A helical surface that mixes methionines and aliphatic side chains with glutamates and lysines poses a double problem: a binder has to cover nonpolar groups without leaving nearby charges stranded. Here that surface belongs to a DUF721 domain-containing protein from Flavobacteriia, and the binder is an antibody Fv. All structures and outcomes are model predictions, and experiments might show otherwise.

Target sequence: MMKRKDNQLSLGDAIKHMISDLGMEDKILSVQIEEIFVEMMGAYIMKYVESISVQKQVLFIRINSPELRNELQYGKSKIIAHINEEIGKEYLKDVKFN

Starting design: VH: EVQLVESGGGLVKPGGSLRLSCAASGFTISDYDMHWVRQTPEKRLEWVATIHWITTVAYFPDSVKGRFTISRDNAKNSLYLQMNSLRAEDTAVYYCARDPTGPGYSGSGLMYVWGQGTTVTVSS VL: DIVMTQTPLSLSVTPGQPASISCKSSQRVFFSRGRIYLNWYLQKPGQSPQLLIYYASNRASGVPDRFSGSGSGTDFTLKISRVEAEDVGVYYCMQSTNNLFTFGGGTKVEIK

Here is the predicted structure of the unmutated complex.
């Protein structure tokens, strides 16, 4: 009986599950980060936001108000700290306003 | 201990101005949305102003928009309400309130911490 | 403008008996990320308002489990399973939509 082959396949399946869980976590965190940012800013401010995306632990925000963009730039550290506190881990490294 | 203490209330004639202060202790005021809420003599509660914790953008209901301004002095850890063109219907107890226990809930209305209130009377 | 209508305007309750307060919104209360932006406040005699229930059904810290909130959409209810003397005061619901806040007119609860 080929128990060693069965064990090797079981180990390979465990590795695949770990990779899937990690990939799924990043996707879930990205959605959460975007939603938290929307809640942090509120609906009035959000009408000036053209797009939100998360890539490689960086939150990208496009804003069609130069004054608001400048204000948010000064709030970067607070935004990062608040999002990371809300998701319960030190995940977000930076926020960029364009 | 987390506390909010309002001051600056008084008697003022219609058309006059008054500046209310709210001193915060036990927390950093710039980490939270801050609100002014008033209670009329009929015991009705009315929201009158909010300042956003990051952007300092101000929000007001139509009833006071253009007459009231809200501001904050982070060095003094204090919130202010400047009230201009006062009307009889602005007579109320004015409370400041903090929203919420954690950052990231702008617009939630979870006003956990309230001050004791300061009374504004607008009368001839 | 969102109007919040509370009923009844007042309640006189025998100690130990239940109480129920209704809050109706003129339009659907804001809902986001599983949160219903409807809160309840209690103002005891001579005190400032205090948060009682948040996001329709969550008790604030230190609030006894005899208080419960429920509802969705436009219809909300606060229940007190057994009213005690310290529960007297005025109860207010409040909604938040687009960073605009509207309180209900209040419900006065008394012990008879």
């Amino acid at each position: 009986m080929m128990k060693r082959k069965d064990n090797q396949l079981s180990l390979g399946d465990a590795i695949k599950h770990m990779i899937s869980d990690l990939g799924m976590e990043d996707k879930i965190l990205s959605v959460q980060i975007e939603e938290i940012f929307v809640e942090m800013m509120g609906a009035y401010i959000m009408k000036y936001v053209e797009s939100i995306s998360v890539q490689k632990q960086v939150l990208f925000i496009r804003i069609n108000s130069p004054e608001l963009r400048n204000e948010l730039q000064y709030g970067k550290s607070k935004i990062i700290a608040h999002i990371n506190e809300e998701i319960g881990k030190e995940y977000l490294k930076d926020v960029k306003f364009n | 201990e987390v506390q909010l203490v309002e001051s600056g209330g008084g008697l003022v004639k219609p058309g006059g101005s008054l500046r209310l202060s709210c001193a915060a202790s036990g927390f950093t005021i710039s980490d939270y949305d801050m609100h002014w809420v008033r209670q009329t003599p009929e015991k009705r509660l009315e929201w009158v102003a909010t300042i956003h914790w990051i952007t300092t953008v101000a929000y007001f209901p139509d009833s006071v928009k253009g007459r009231f301004t809200i501001s904050r002095d982070n060095a003094k850890n204090s919130l202010y309400l400047q009230m201009n063109s006062l009307r009889a219907e602005d007579t109320a107890v004015y409370y400041c309130a903090r929203d919420p226990t954690g950052p990231g809930y702008s617009g939630s209305g979870l006003m956990y911490v309230w001050g004791q209130g300061t009374t504004v009377t607008v009368s001839s | 403008d969102i109007v919040m209508t509370q009923t009844p305007l007042s309640l006189s309750v025998t100690p130990g008996q239940p109480a129920s307060i209704s809050c109706k919104s003129s339009q659907r209360v804001f809902f986001s990320r599983g949160r219903i932006y409807l809160n309840w406040y209690l103002q005891k005699p001579g005190q400032s308002p205090q948060l009682l229930i948040y996001y329709a059904s969550n008790r604030a810290s230190g609030v006894p489990d005899r208080f419960s909130g429920s509802g969705s959409g436009t219809d909300f209810t606060l229940k007190i399973s057994r009213v005690e003397a310290e529960d007297v005061g005025v109860y207010y619901c409040m909604q938040s939509t687009n960073n605009l806040f509207t309180f209900g007119g209040g419900t006065k609860v008394e012990i008879k």

Numbering runs sequentially along each chain and follows no antibody scheme. Binder residues are marked heavy-chain or light-chain, and unmarked residues belong to the target. Each variant is made from, and compared with, the best design so far, called the incumbent.

The first variant is heavy-chain G104S + light-chain T97S. The glycine, in CDR-H3, grazes M40 and H82, while the threonine, in CDR-L3, has no lasting target contact. Predicted binding is about the same, and the starting design stays. The heavy-chain serine only brushes E86 and the light-chain serine finds no partner, so the pair probably adds little interface.

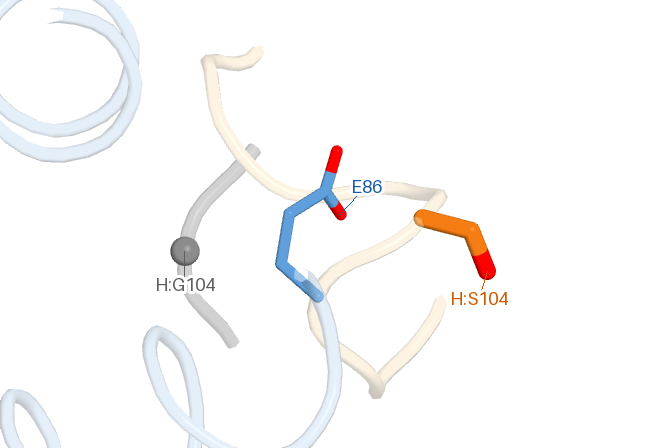
Heavy-chain G104S near E86, with the old binder overlaid on the new pose, the old side chain gray, the new one orange and target residues blue. The close-ups each come from a single predicted structure, whose polar contacts are dashed; the text goes by what most predictions agree on, which may be fewer bonds.

Heavy-chain S30D + G104S combines the same glycine change with one in CDR-H1, where the serine hydrogen-bonds to K78 through both backbone and side chain. The variant is a comparable predicted binder and is not kept. Aspartate retains the backbone bond and forms a salt bridge with K78, perhaps an even trade of polar contacts.

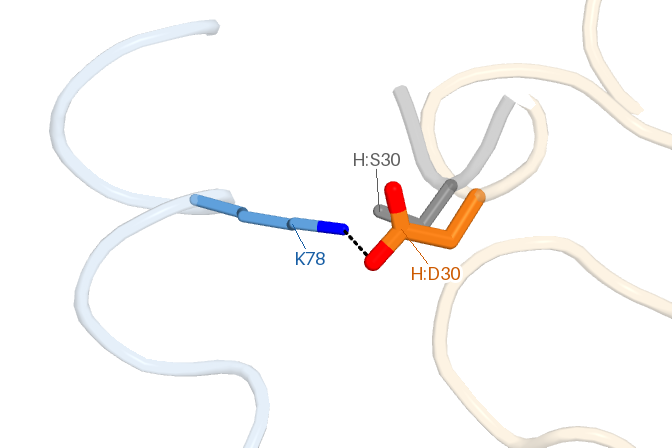
Heavy-chain S30D beside target K78.

In heavy-chain D31L + P103N, the outgoing CDR-H1 aspartate grazes K78 and the CDR-H3 proline rests on H82. The result is a poorer predicted binder. Its placement on the target is too uncertain for contacts to explain why.

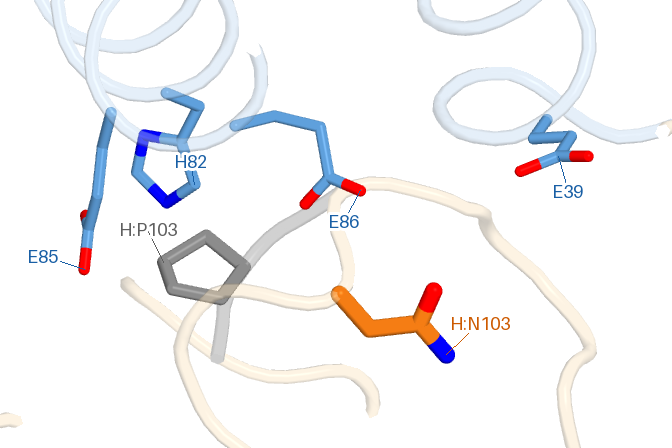
Heavy-chain P103N, overlaid on the earlier design's pose, with target E39, H82, E85 and E86.

Heavy-chain Y59W + G104L enlarges a CDR-H2 tyrosine lying against Y44 and the glycine near M40 and H82. Predicted binding holds level, and the incumbent stands. Tryptophan still covers Y44 and leucine meets H82, but heavy-chain S30 loses its backbone bond to K78, so gains and losses may cancel.

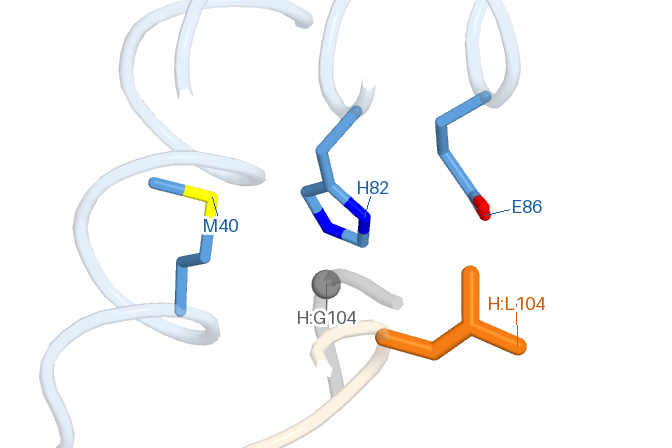
Heavy-chain G104L with target M40, H82 and E86.

Heavy-chain H52Y + S106P replaces two hydrogen-bond partners of the M40 backbone. The CDR-H2 histidine also contacts I45, and the CDR-H3 serine bonds backbone to backbone with E39. Neither a better nor a poorer predicted binder results, and the pair is dropped. Tyrosine bonds to the M41 backbone and lies against M41 and I45, while proline meets M40, plausibly compensating for the lost bonds.

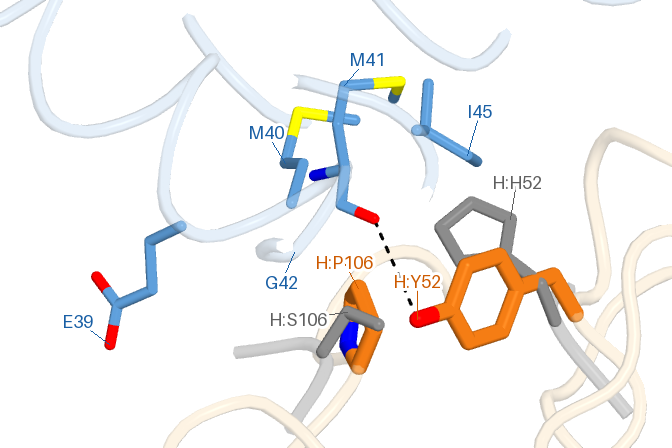
Heavy-chain H52Y + S106P with target E39, M40, M41, G42 and I45.

Heavy-chain Y105S + light-chain N99D alters a CDR-H3 tyrosine that hydrogen-bonds to E86 and a CDR-L3 asparagine that skims M41 through Y44. This variant is a better predicted binder and becomes the incumbent. The serine contacts E39, while the aspartate sits against G42 and A43 and bonds to the backbone of A43 and Y44. Those two residues begin a helix, whose free amide groups should suit a carboxylate, although neither change is tested alone.

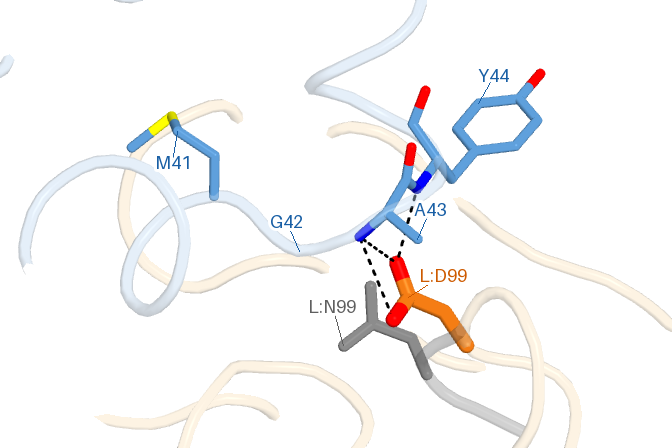
Light-chain N99D with target M41, G42, A43 and Y44.

Heavy-chain H52V + light-chain D99M exchanges that aspartate along with the histidine, which bonds to the M40 backbone and now contacts both M41 and I45. A far poorer predicted binder results. The pose shifts, and both new residues merely graze the region around M40 and M41. A likely cause is that neither side chain can reproduce the hydrogen bonds to the target backbone.

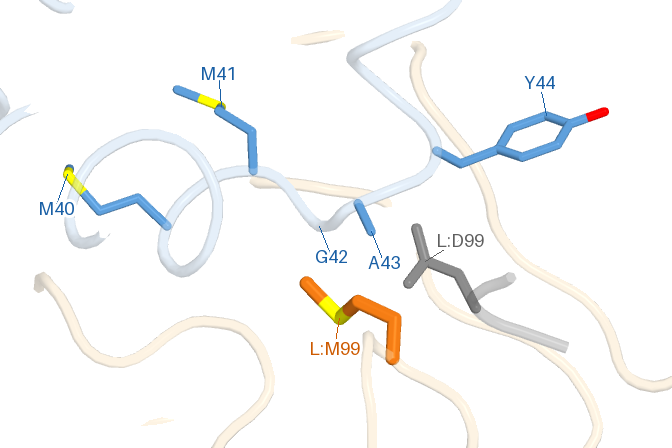
Light-chain D99M with target residues M40 through Y44.

Within CDR-H2, heavy-chain I54Q + T56R replaces an isoleucine resting on I79 and a threonine just reaching E71. The variant is a much poorer predicted binder. Glutamine trades I79 for G75 and a bond to the E71 backbone, and arginine has no stable partner. Polar side chains may be an inadequate substitute for the aliphatic contact.

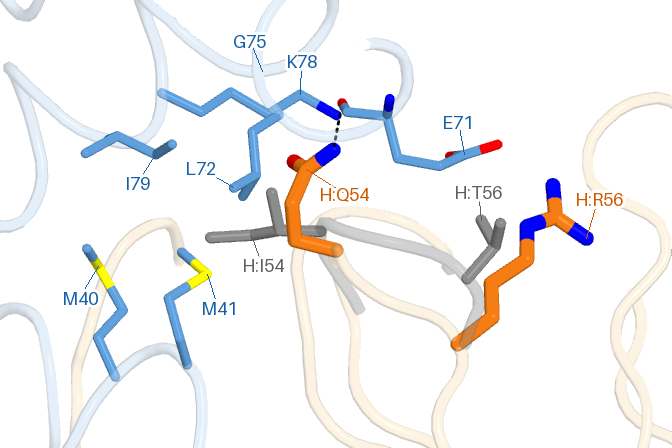
Heavy-chain I54Q + T56R among target residues including E71, G75, K78 and I79.

Heavy-chain S30Q + T101L involves the serine whose backbone bonds to K78 and a CDR-H3 threonine at the edge of H82. Together they give a poorer predicted binder. Both replacements touch their neighbours only lightly, and light-chain D99 loses its bond to Y44. That loss, with the missing bond to K78, may account for the decline.

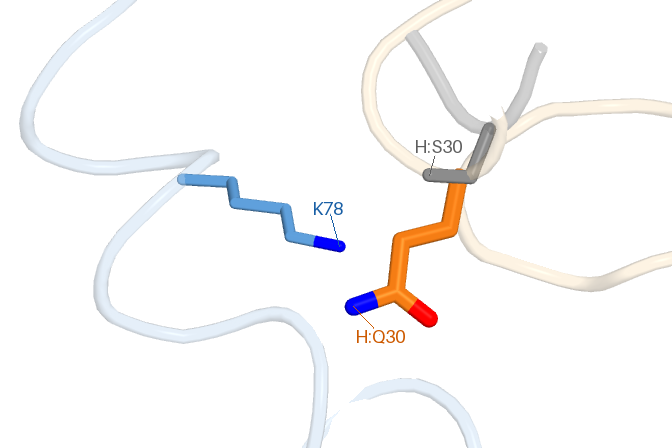
Heavy-chain S30Q beside target K78.

In heavy-chain S106F + light-chain D99I, the serine lies loosely along E39 through G42 in the incumbent, and the aspartate bonds to A43 and Y44. This is a far poorer predicted binder. Phenylalanine covers M40, M41 and G42, but isoleucine makes no lasting contact and light-chain R35 loses its salt bridge to E39. The added nonpolar contact apparently cannot repay the polar losses.

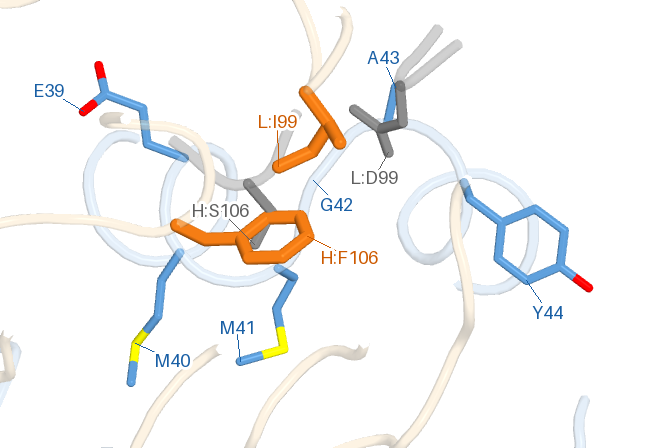
Heavy-chain S106F + light-chain D99I with target residues E39 through Y44.

Heavy-chain S30M + light-chain R35S changes the serine bonded to K78 and the CDR-L1 arginine paired with E39. The variant comes out a poorer predicted binder. Methionine preserves the backbone bond to K78, whereas the new serine engages nothing, which makes the lost salt bridge a plausible but unisolated cause.

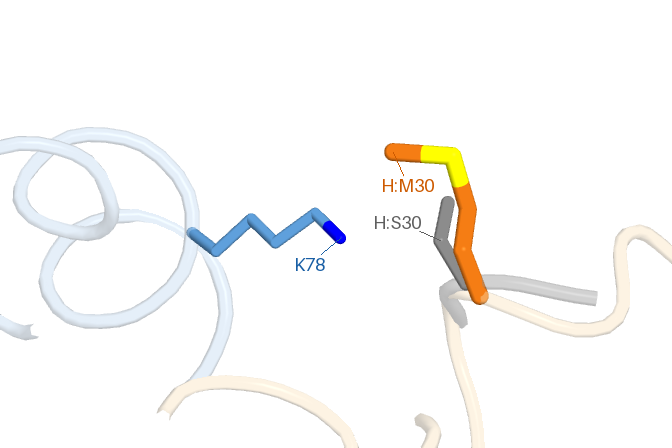
Heavy-chain S30M beside target K78.

Heavy-chain S106R + light-chain Y37R puts arginines in place of the serine skimming E39 through G42 and a CDR-L1 tyrosine with no regular contact. Predicted binding is essentially unchanged, so the incumbent remains. The heavy-chain arginine brushes H82 and E85, and the light-chain one E39. Neither forms a salt bridge, suggesting that extra positive charge does little unless well placed.

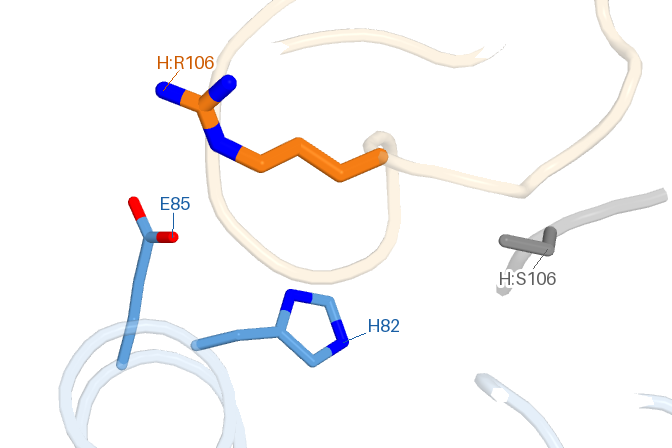
Heavy-chain S106R near target H82 and E85, with the old binder overlaid on the new pose.

Heavy-chain D31Y + light-chain R33Y replaces an aspartate now salt-bridged to K78 and a CDR-L1 arginine bridged to E35 and E39. The outcome is a poorer predicted binder. The heavy-chain tyrosine has no stable contact, while the light-chain tyrosine bonds to E34 and lies on E35 and V38. Light-chain D99 also exchanges its bonds to the target backbone for a salt bridge with K47. These contacts seem not to make up for the original ion pairs.

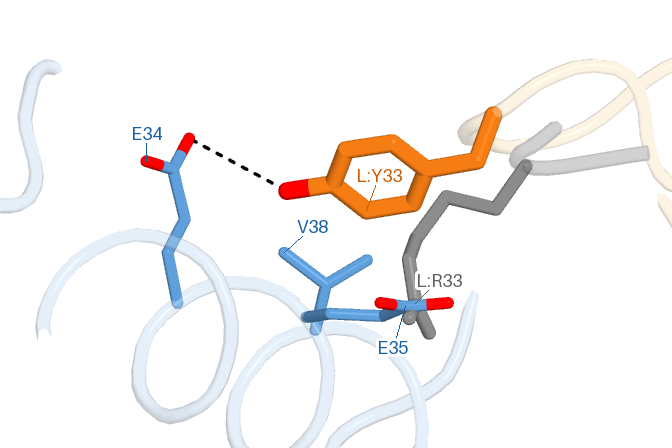
Light-chain R33Y near target E34, E35 and V38, with the old binder overlaid on the new pose.

Heavy-chain I54L + S106L substitutes leucine for both the isoleucine on I79 and the serine near E39 through G42. It yields a poorer predicted binder. The first leucine reaches L72, G75 and I79 and the second G42, while heavy-chain S30 loses its bond to K78 and heavy-chain T55 leaves I45. These mixed shifts offer no clear explanation.

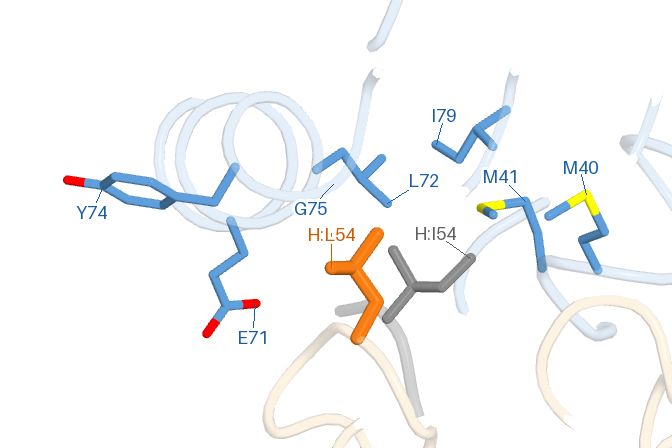
Heavy-chain I54L among target residues including L72, Y74, G75 and I79.

Light-chain R33Q + R35H changes both CDR-L1 arginines, which between them pair with E35 and E39. The variant is a poorer predicted binder. Glutamine still rests on E39, but histidine makes no lasting contact. With the salt bridges gone, the simplest inference is that this acidic patch prefers cationic partners.

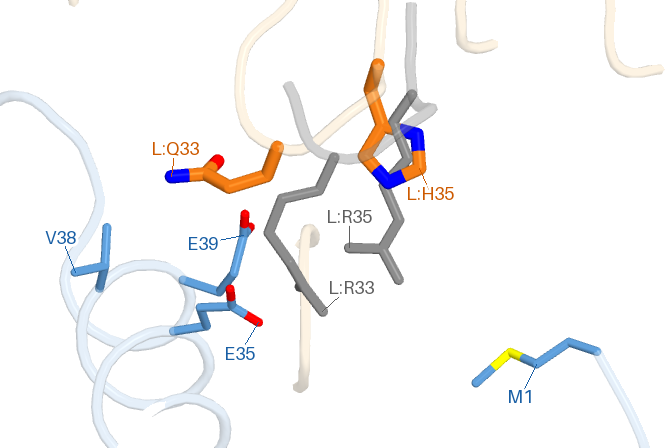
Light-chain R33Q + R35H with target M1, E35, V38 and E39.

Heavy-chain S106D + light-chain D99A replaces the serine skirting E39 through G42 and the aspartate bonded to A43 and Y44. A poorer predicted binder emerges. The new aspartate only grazes E39, and alanine brushes A43, Y44 and K47. Either the lost hydrogen bonds or a carboxylate beside a glutamate could be responsible.

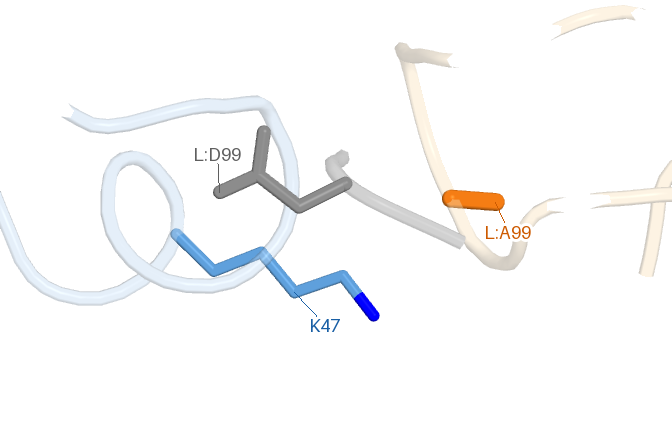
Light-chain D99A near target K47, with the old binder overlaid on the new pose.

Heavy-chain W53D + light-chain D99N exchanges a CDR-H2 tryptophan lying on M40 and K78, and returns the aspartate at A43 and Y44 to asparagine. The pair makes a poorer predicted binder. The new aspartate scarcely reaches K78, and asparagine holds no stable contact. Loss of the broad ring and of the charge at the helix start may both contribute.

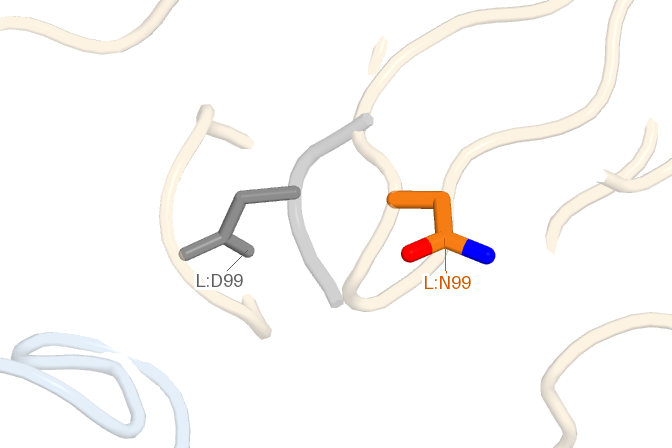
Light-chain D99N, with the old binder overlaid on the new pose and no target residue near enough to draw.

Heavy-chain T55V + light-chain T97S alters a CDR-H2 threonine set among I45, L68 and L72, and the CDR-L3 threonine that lacks a target partner. This variant is a better predicted binder and takes over as the incumbent. Valine contacts L68, E71 and L72, neighbouring heavy-chain T56 gains hydrogen bonds to E71, and the serine remains unengaged. A methyl in place of a hydroxyl plausibly suits the two leucines, though the valine is never tested alone.

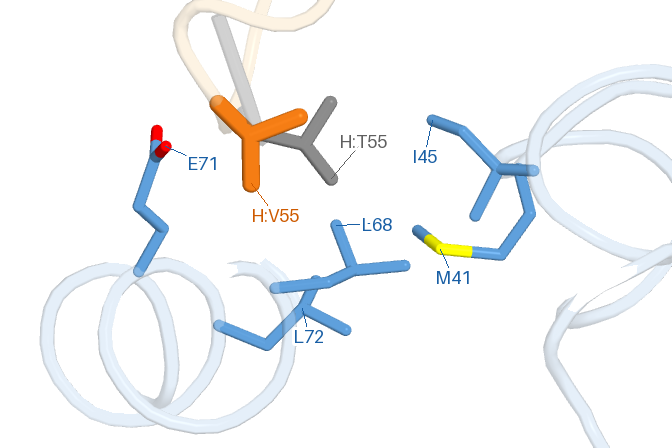
Heavy-chain T55V with target M41, I45, L68, E71 and L72.

That variant is the best overall and a far better predicted binder than the starting design. It carries heavy-chain T55V + Y105S and light-chain T97S + N99D.

Final design: VH: EVQLVESGGGLVKPGGSLRLSCAASGFTISDYDMHWVRQTPEKRLEWVATIHWIVTVAYFPDSVKGRFTISRDNAKNSLYLQMNSLRAEDTAVYYCARDPTGPGSSGSGLMYVWGQGTTVTVSS VL: DIVMTQTPLSLSVTPGQPASISCKSSQRVFFSRGRIYLNWYLQKPGQSPQLLIYYASNRASGVPDRFSGSGSGTDFTLKISRVEAEDVGVYYCMQSSNDLFTFGGGTKVEIK

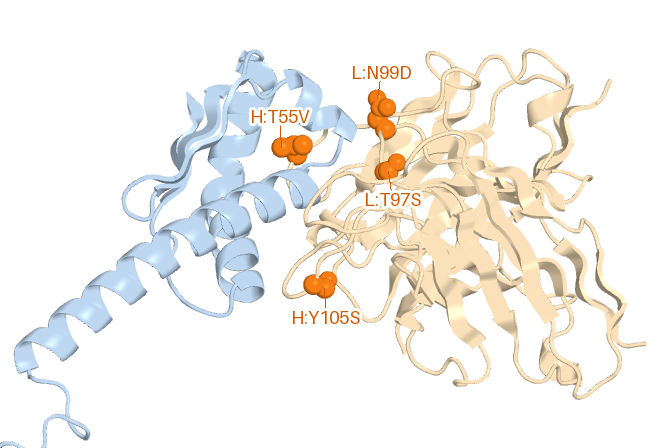
The whole final complex, with the target pale blue, the binder pale orange and side chains that differ from the start as orange spheres.

The predictions favor a largely nonpolar CDR-H2 over the target's hydrophobic residues. In the confidently modelled final complex, heavy-chain W53 covers M40, K78 and H82, heavy-chain I54 meets I79, heavy-chain V55 meets L68 and L72, and heavy-chain V57 and Y59 lie against Y44. Polar contacts surround this core. Heavy-chain H52 bonds to the backbone of M40 and M41, at a position where tyrosine also appears tolerated, while heavy-chain T56 engages E71 and heavy-chain S30 and D31 hold K78.

On the light-chain side, the predictions favor arginines at positions 33 and 35, facing the glutamates around E39, and aspartate at position 99, by the start of the A43 helix. That aspartate bonds to the target backbone when first introduced, and in the final complex it rests on A43 and Y44 and pairs with K47. Every variant that replaces it is a poorer predicted binder, although each carries a second change.

Heavy-chain position 104 accepts serine or leucine without predicted gain, and no variant at heavy-chain position 106 improves on its incumbent. As far as paired changes can show, the predictions argue against neutralizing the CDR-L1 arginines or light-chain D99, removing the hydrogen-bonding group at heavy-chain position 52, and placing polar side chains at heavy-chain positions 53 and 54.